# Editing a helical minibinder against an Oxalobacteraceae protein

A phenylalanine on a beta strand, two places along from an aspartate, sets an aromatic ring beside a negative charge at this binding site. It belongs to the target, a putative secreted protein from Oxalobacteraceae. The binder has 63 residues and three helices.

Target sequence: MGWKKSLGAALLSMACVQAWATTLSVTPTPAVTTQGSTISVAVNLSDVIDLSTYQFSLSYDQRMLHFTGYTAGGFLSSGGAMTDEFYSFETPNSISFVTGIAFGGASVSGSGTLAYFTFDTVAAGYSGLTLSDVLLLNTNGGDIATTIGNSAVTVQVPTGDVPEPASWMLIGAGLVAAGALRRRRVSASAAMA

Starting binder: MKDLKELLPPFVKVLKFLKNNGDDEDAKKLLIEYAKEMAKVMLKSDPDDAKEFFKMIKEELKQ

Predicted starting complex, target first:
Amino acid sequence: MGWKKSLGAALLSMACVQAWATTLSVTPTPAVTTQGSTISVAVNLSDVIDLSTYQFSLSYDQRMLHFTGYTAGGFLSSGGAMTDEFYSFETPNSISFVTGIAFGGASVSGSGTLAYFTFDTVAAGYSGLTLSDVLLLNTNGGDIATTIGNSAVTVQVPTGDVPEPASWMLIGAGLVAAGALRRRRVSASAAMA
Amino acid sequence: MKDLKELLPPFVKVLKFLKNNGDDEDAKKLLIEYAKEMAKVMLKSDPDDAKEFFKMIKEELKQ
């Protein structure tokens, strides 16, 4: 008997829940790059209320990515509270138990970045960027429910590793040069006008 | 601080186990339960004591 009325309320409630849903996500910058480049991976939190403590692990493919550095993202400390933010240890494919706490019963709400991780790209391929061991706690030590948004990075083979001579690049350069010569003749005529 | 000191040995033990032995779901679950207990105690603690406790964790992890 409440089922059909509950469906109407459930639809409105789903819209409200979506507006209040907390999401922890991973954003590589850039998401597509060339082997030998560096990337920055941000772990972002959106629409959180009363965040006091966070923990997560970040997994990646060590054959493609070499971890080089960690920086706290600034969101937890943005309220001015004393904080401590660090990662516990590394494994070959993981930065494990990345942790932050705001002391003195402090918390932050809203959206922001929890952490940045830097990597060197050492092989071409596709690497997942996966969050696990996730724990978000409020000022009462209660769990904050969170949706996880994993990501990935694509690392491409560097230009010039092609076995063929750089003939494709020469053809491209020739076409650009021919087009530029045509446009320069036209542009020179227009400029004299 | 007394409550934090009681939590430190088991927490560090589980954390070092995970560092040395990789993914063990029971150990991860236990670590999460200790992390929750520690968070509750730290939220009620003097901020300077809580900061010192985290310093002790980080020192234990260096070993």

All structures and binding outcomes here are computational predictions, not experimental measurements. Each mutant is compared with the parent, meaning the best design so far, and edited positions always belong to the binder.

## L18R and D48E

L18 rests against the target's F97, while D48 only grazes its M82. The mutant scores below the parent. R18 forms a salt bridge with the target's D133, and the binder's K28 loses its own. The arginine may simply displace an existing partner while giving up a hydrophobic contact. E48 stays peripheral.

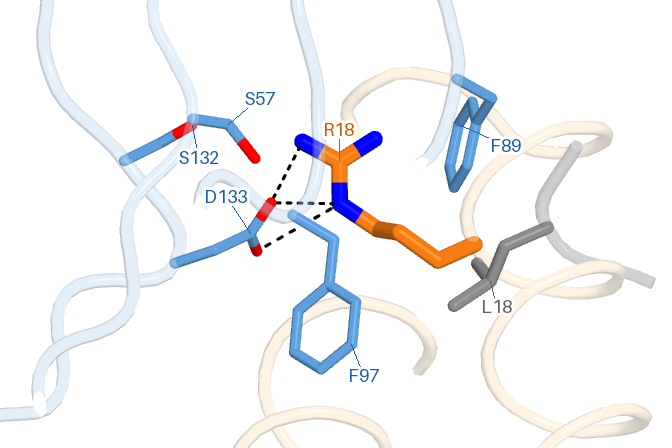
L18R near the target's F89, F97 and D133, with the old side chain gray, the new one orange and target residues blue. The close-ups each come from a single predicted structure, whose polar contacts are dashed; a bond that most other predictions lack is treated as absent in the text.

## L15Y and A50V

L15 lies against the target's S88, F89 and F97, and A50 against its F103. The calculation strongly disfavors this pair and finds no reliable binding arrangement. Both replacements are larger, so crowding is plausible at either site.

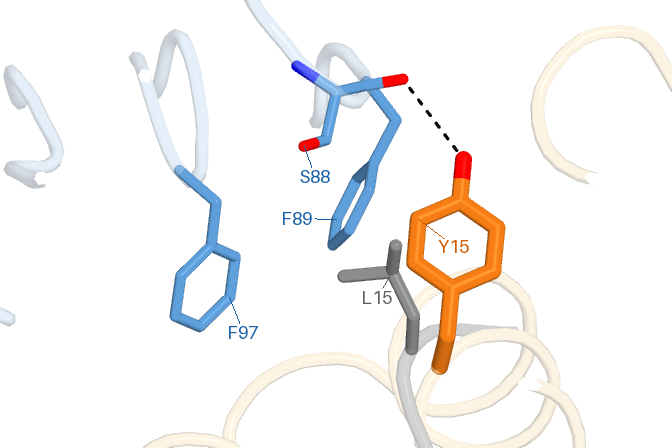
L15Y with the target's S88, F89 and F97.

## D48H and F54Q

D48 skims the target's M82, whereas F54 nestles among its D84, F86 and I101. This mutant ranks lower. H48 finds no steady partner. Q54 hydrogen-bonds to the target's T83 backbone but leaves F86 and I101, and the binder's K58 loses its salt bridge. A hydrogen bond probably cannot repay the lost aromatic packing.

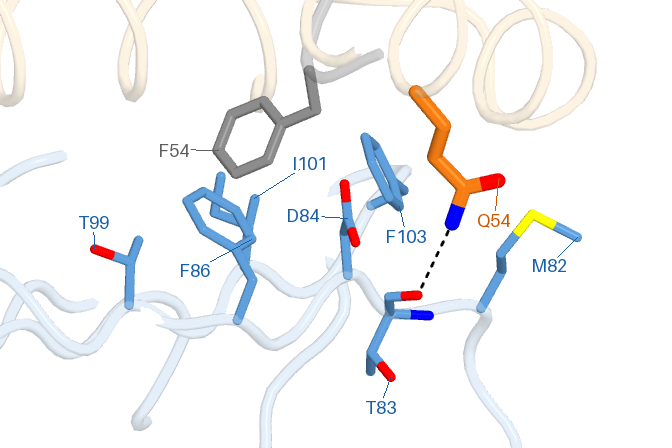
F54Q amid the target's T83, D84, F86 and I101.

## A50Y and K58N

A50 touches the target's F103, and K58 pairs with its D84 while leaning on F86. By the model, the mutant is far less likely to bind. With no dependable pose, the cause is open: tyrosine may be too bulky, and asparagine lacks lysine's charge and reach.

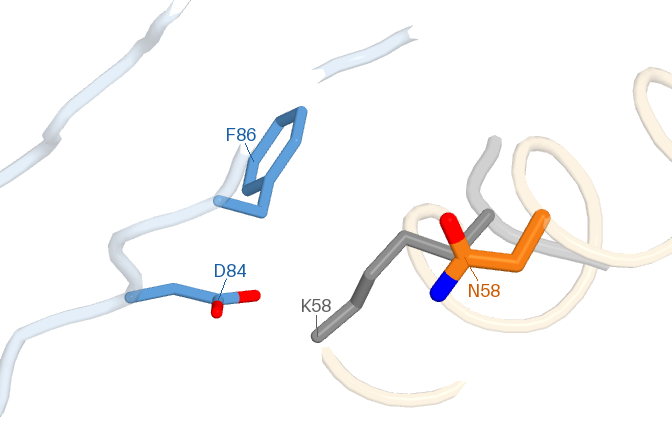
K58N beside the target's D84 and F86.

## L43E and L61A

L43 meets the target's T139 and N140, and L61 its S88. The combination is computed to be very unfavorable, and the binder's placement becomes uncertain. Losing two separate leucine contacts could explain it, though their shares are unknown.

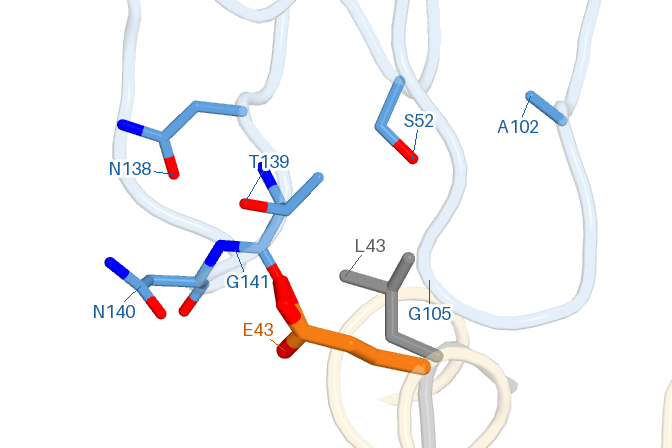
L43E at the target loop carrying T139, N140 and G141.

## P47D and K51Q

P47 brushes the target's M82, F103 and G104, and K51 lies on M82 and F103. The mutant ranks about level with the parent, which is retained. D47 contacts F103 and hydrogen-bonds to the G104 backbone. Q51 keeps lysine's partners, suggesting that they need no positive charge.

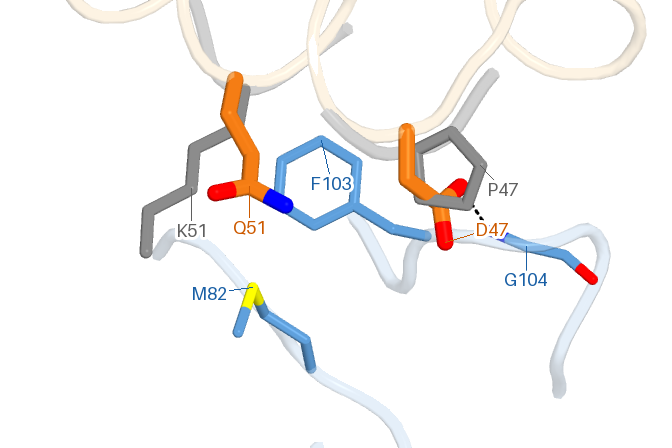
P47D and K51Q with the target's M82, F103 and G104.

## L18A and A39G

L18 covers the target's F97, while A39 sits just within reach of its T53 and L137. The calculation disfavors the pair. A18 no longer reaches F97, the binder's L15 also leaves that ring, and G39 has little contact. Thinner packing is a likely cost, and glycine may also loosen helix 2.

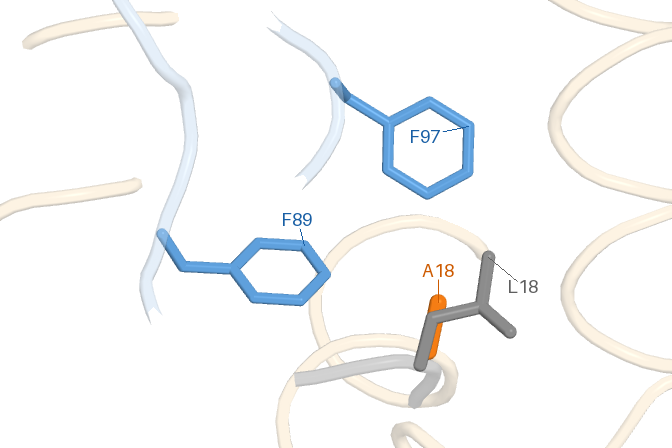
L18A near the target's F89 and F97.

## K28R and P47E

K28 makes a salt bridge with the target's D133, and P47 lightly touches its M82, F103 and G104. The ranking is essentially unchanged, so neither edit is kept. R28 preserves the bridge, adding contact with the target's F97 and a hydrogen bond to S96, while E47 meets F103 and G104. Extra contacts need not improve predicted binding.

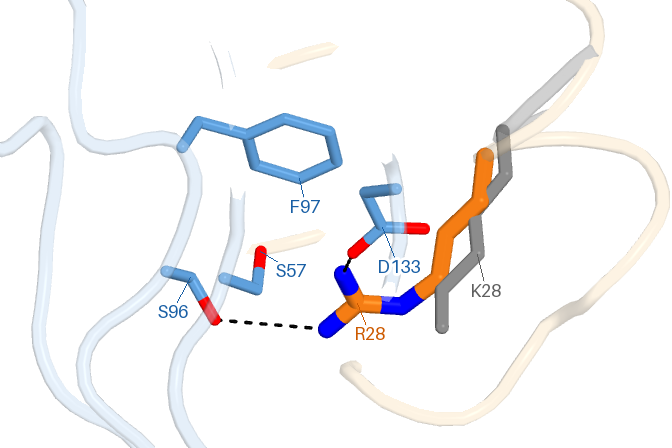
K28R with the target's S96, F97 and D133.

## L43K and A50N

L43 sits against the target's T139 and N140, and A50 against its F103. This mutant scores below the parent. K43 trades packing for a hydrogen bond to N140, and N50 still touches F103. Both polar groups may pay a price for shedding water that the nonpolar originals avoid.

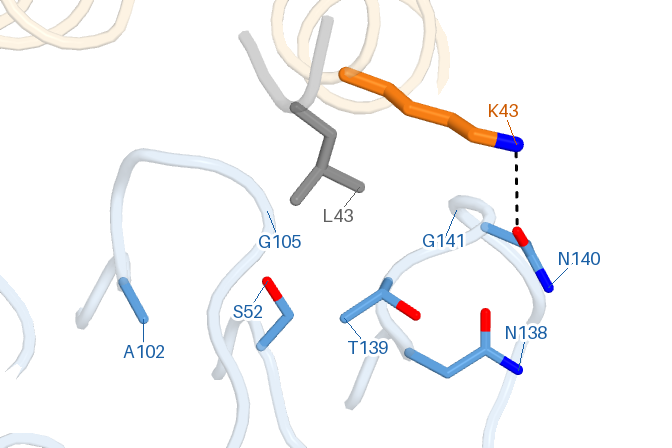
L43K beside the target's T139, N140 and G141.

## A39S and L61D

A39 makes marginal contact with the target's T53 and L137, while L61 rests on its S88. The pair is computed to be unfavorable. S39 behaves much like alanine, but D61 hardly reaches S88. The short, charged aspartate is the likelier culprit, although it is not tested alone.

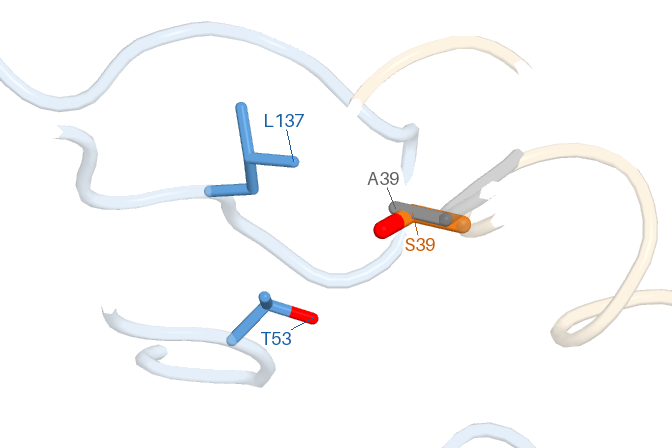
A39S near the target's T53 and L137.

## K19F and L31F

K19 lies along the target's F89, and L31 against its F97. The mutant ranks far lower. Both new rings keep those partners and F31 adds the target's Q55, while the binder's L15 leaves F97. These contacts do not explain so large a drop, though the rigid rings may fit awkwardly.

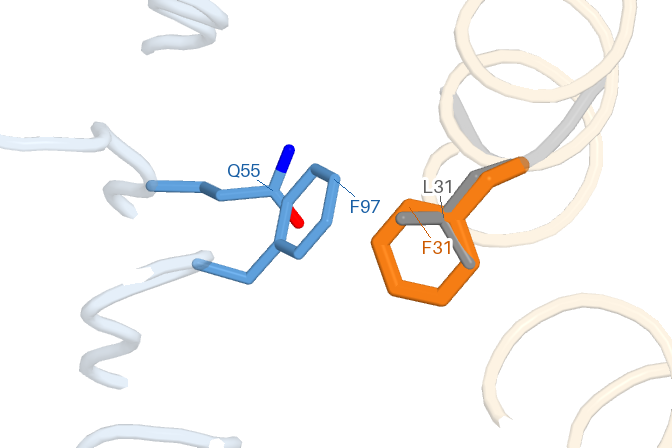
L31F with the target's Q55 and F97.

## L15V and K19R

L15 spans the target's S88, F89 and F97, and K19 shares F89. The calculation favors this mutant, which becomes the parent. V15 and R19 both contact F89, and the binder's L61 now reaches the target's F86. The smaller valine may let the helices settle differently, and arginine's flat charged group suits an aromatic neighbor, but the two effects cannot be separated.

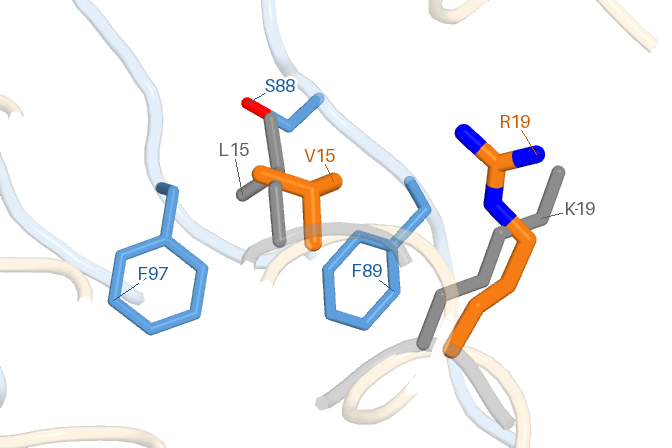
L15V and K19R by the target's S88, F89 and F97.

## I32E and K51M

In this parent, I32 touches the target's D133, and K51 its M82 and F103. The mutant scores above the parent, and both edits carry forward. E32 lies against the target's L135, while M51 keeps lysine's partners. Methionine plausibly suits those nonpolar neighbors, and glutamate might stabilize helix 2 by pairing with nearby binder lysines. Either could supply the gain.

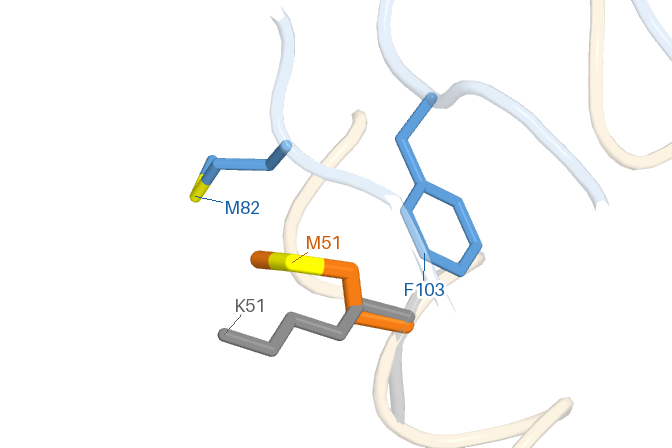
K51M with the target's M82 and F103.

## I57M and L61I

I57 only skirts the target's F86, while L61 contacts its F86 and S88. By the model, the mutant is more likely to bind, so it takes over as parent. M57 now packs against F86, and I61 keeps both of leucine's partners. Methionine's flexible reach probably covers the ring better, though isoleucine's shape may contribute.

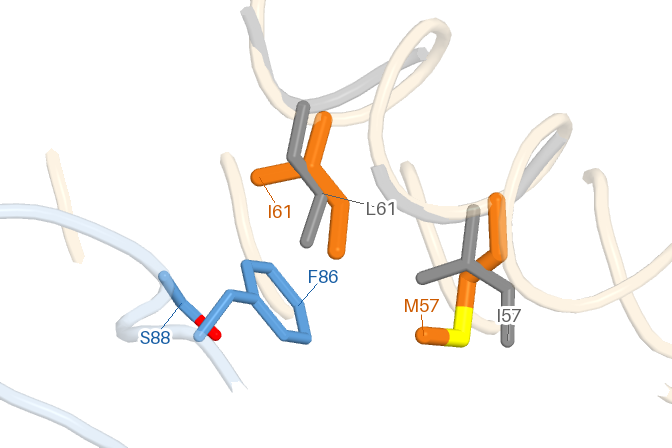
I57M and L61I beside the target's F86 and S88.

## R19I and L31Q

R19 leans on the target's F89, and L31 on its F97. The calculation shows no clear preference, and the parent stays. I19 holds F89, while Q31 holds F97 and hydrogen-bonds to the target's Q55. Both positions seem to accept different chemistry, unless the edits offset each other.

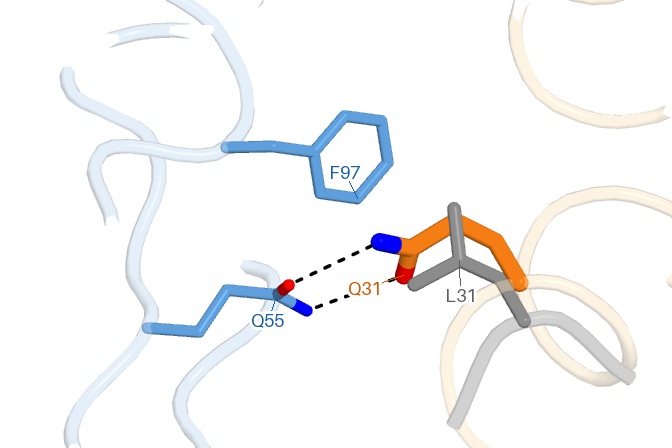
L31Q near the target's Q55 and F97.

## P47G and F54R

P47 contacts the target's G104, and F54 is now surrounded by its D84, F86, T99, I101 and F103. This pair is strongly disfavored by the calculation. The binder shifts, gaining backbone hydrogen bonds to the target's G104 and G105, and G47 makes little contact. R54 abandons the hydrophobic patch and bridges to D84, which the binder's K58 loses. As with Q54, the missing ring is the likely problem.

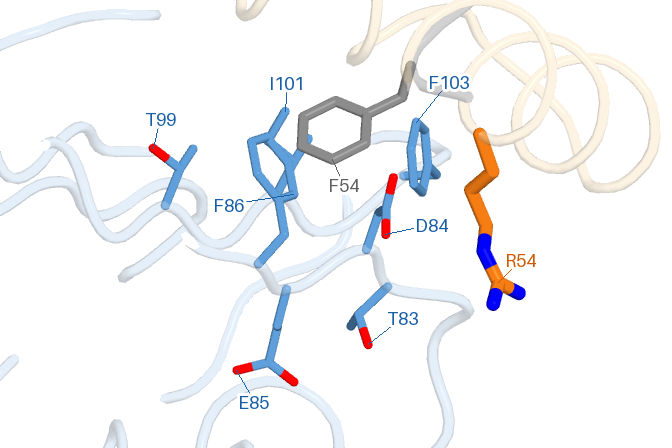
F54R among the target's D84, F86, T99, I101 and F103.

## M51Q and K55Y

M51 lies on the target's M82 and F103, while K55 is at the fringe of its D84. The mutant scores about the same, leaving the parent in place. Q51 keeps both contacts and Y55 finds no lasting partner. This cautions against crediting methionine alone for the earlier gain with I32E and K51M.

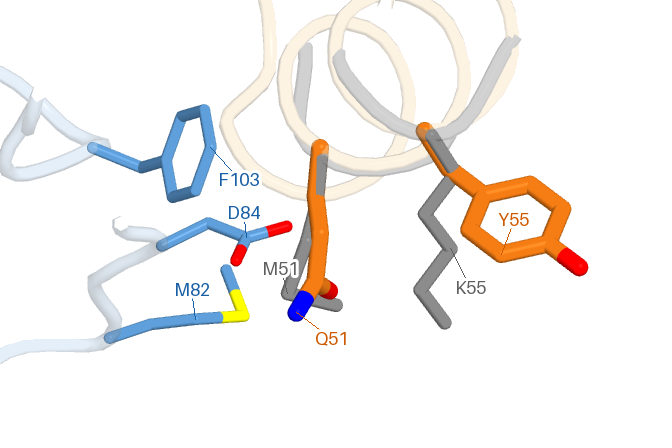
M51Q and K55Y near the target's M82, D84 and F103.

## L18A and R19Q

L18 contacts the target's F97, and R19 its F89. The mutant scores far below the parent. A18 and Q19 both touch F89, but position 18 loses F97 and the binder's K28 no longer packs against the target's D133. L18A has now appeared in two disfavored mutants, which points to the leucine, although Q19 may deepen the loss.

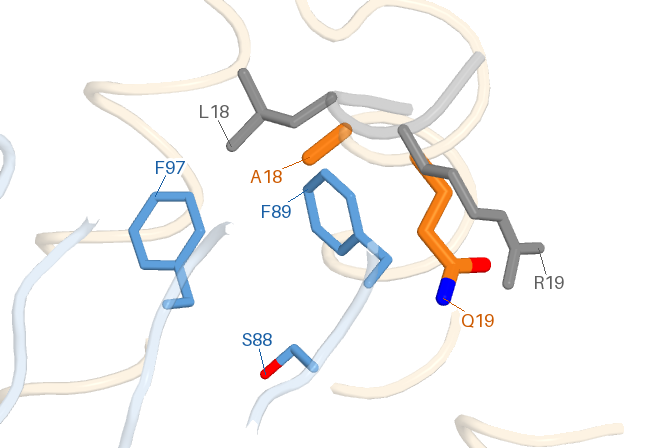
L18A and R19Q with the target's S88, F89 and F97.

## The resulting design

The best design carries L15V, K19R, I32E, K51M, I57M and L61I. It ranks far above the start, with a confidently predicted interface.

Final binder: MKDLKELLPPFVKVVKFLRNNGDDEDAKKLLEEYAKEMAKVMLKSDPDDAMEFFKMMKEEIKQ

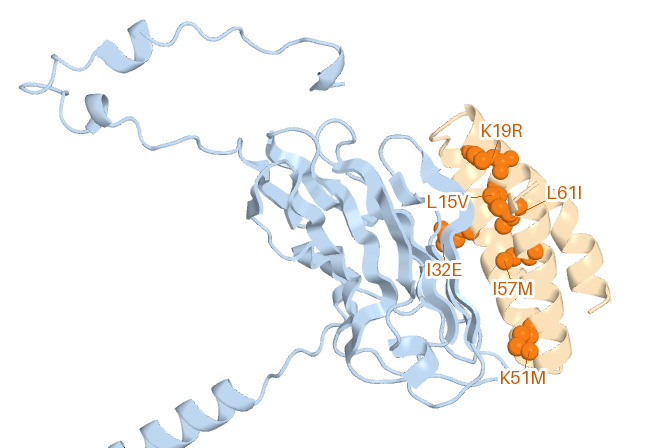
The whole final complex, with the target pale blue, the binder pale orange and side chains that differ from the start as orange spheres.

## What this target wants

The predictions favor nonpolar cover for the target's phenylalanines. Binder F54 sits on the patch around the target's F86 and I101, supported by M57 and I61, while binder L18 covers the target's F97. Small side chains at binder positions 15 and 50 suit the surfaces by the target's F89 and F103, and leucine at 43 suits the loop around its T139.

Positive charges belong opposite the target's aspartates: binder K28 with D133, K36 with D143 and K58 with D84. Binder positions 19, 31, 47 and 51 appear more tolerant, although phenylalanines at 19 and 31 together fare very poorly.

The calculations argue against polar replacements at binder positions 43 and 54, alanine or aspartate at 61, shortening L18, added bulk at 15 or 50, and new salt bridges that displace existing ones. Since every mutant pairs two edits, these preferences for single positions remain inferences.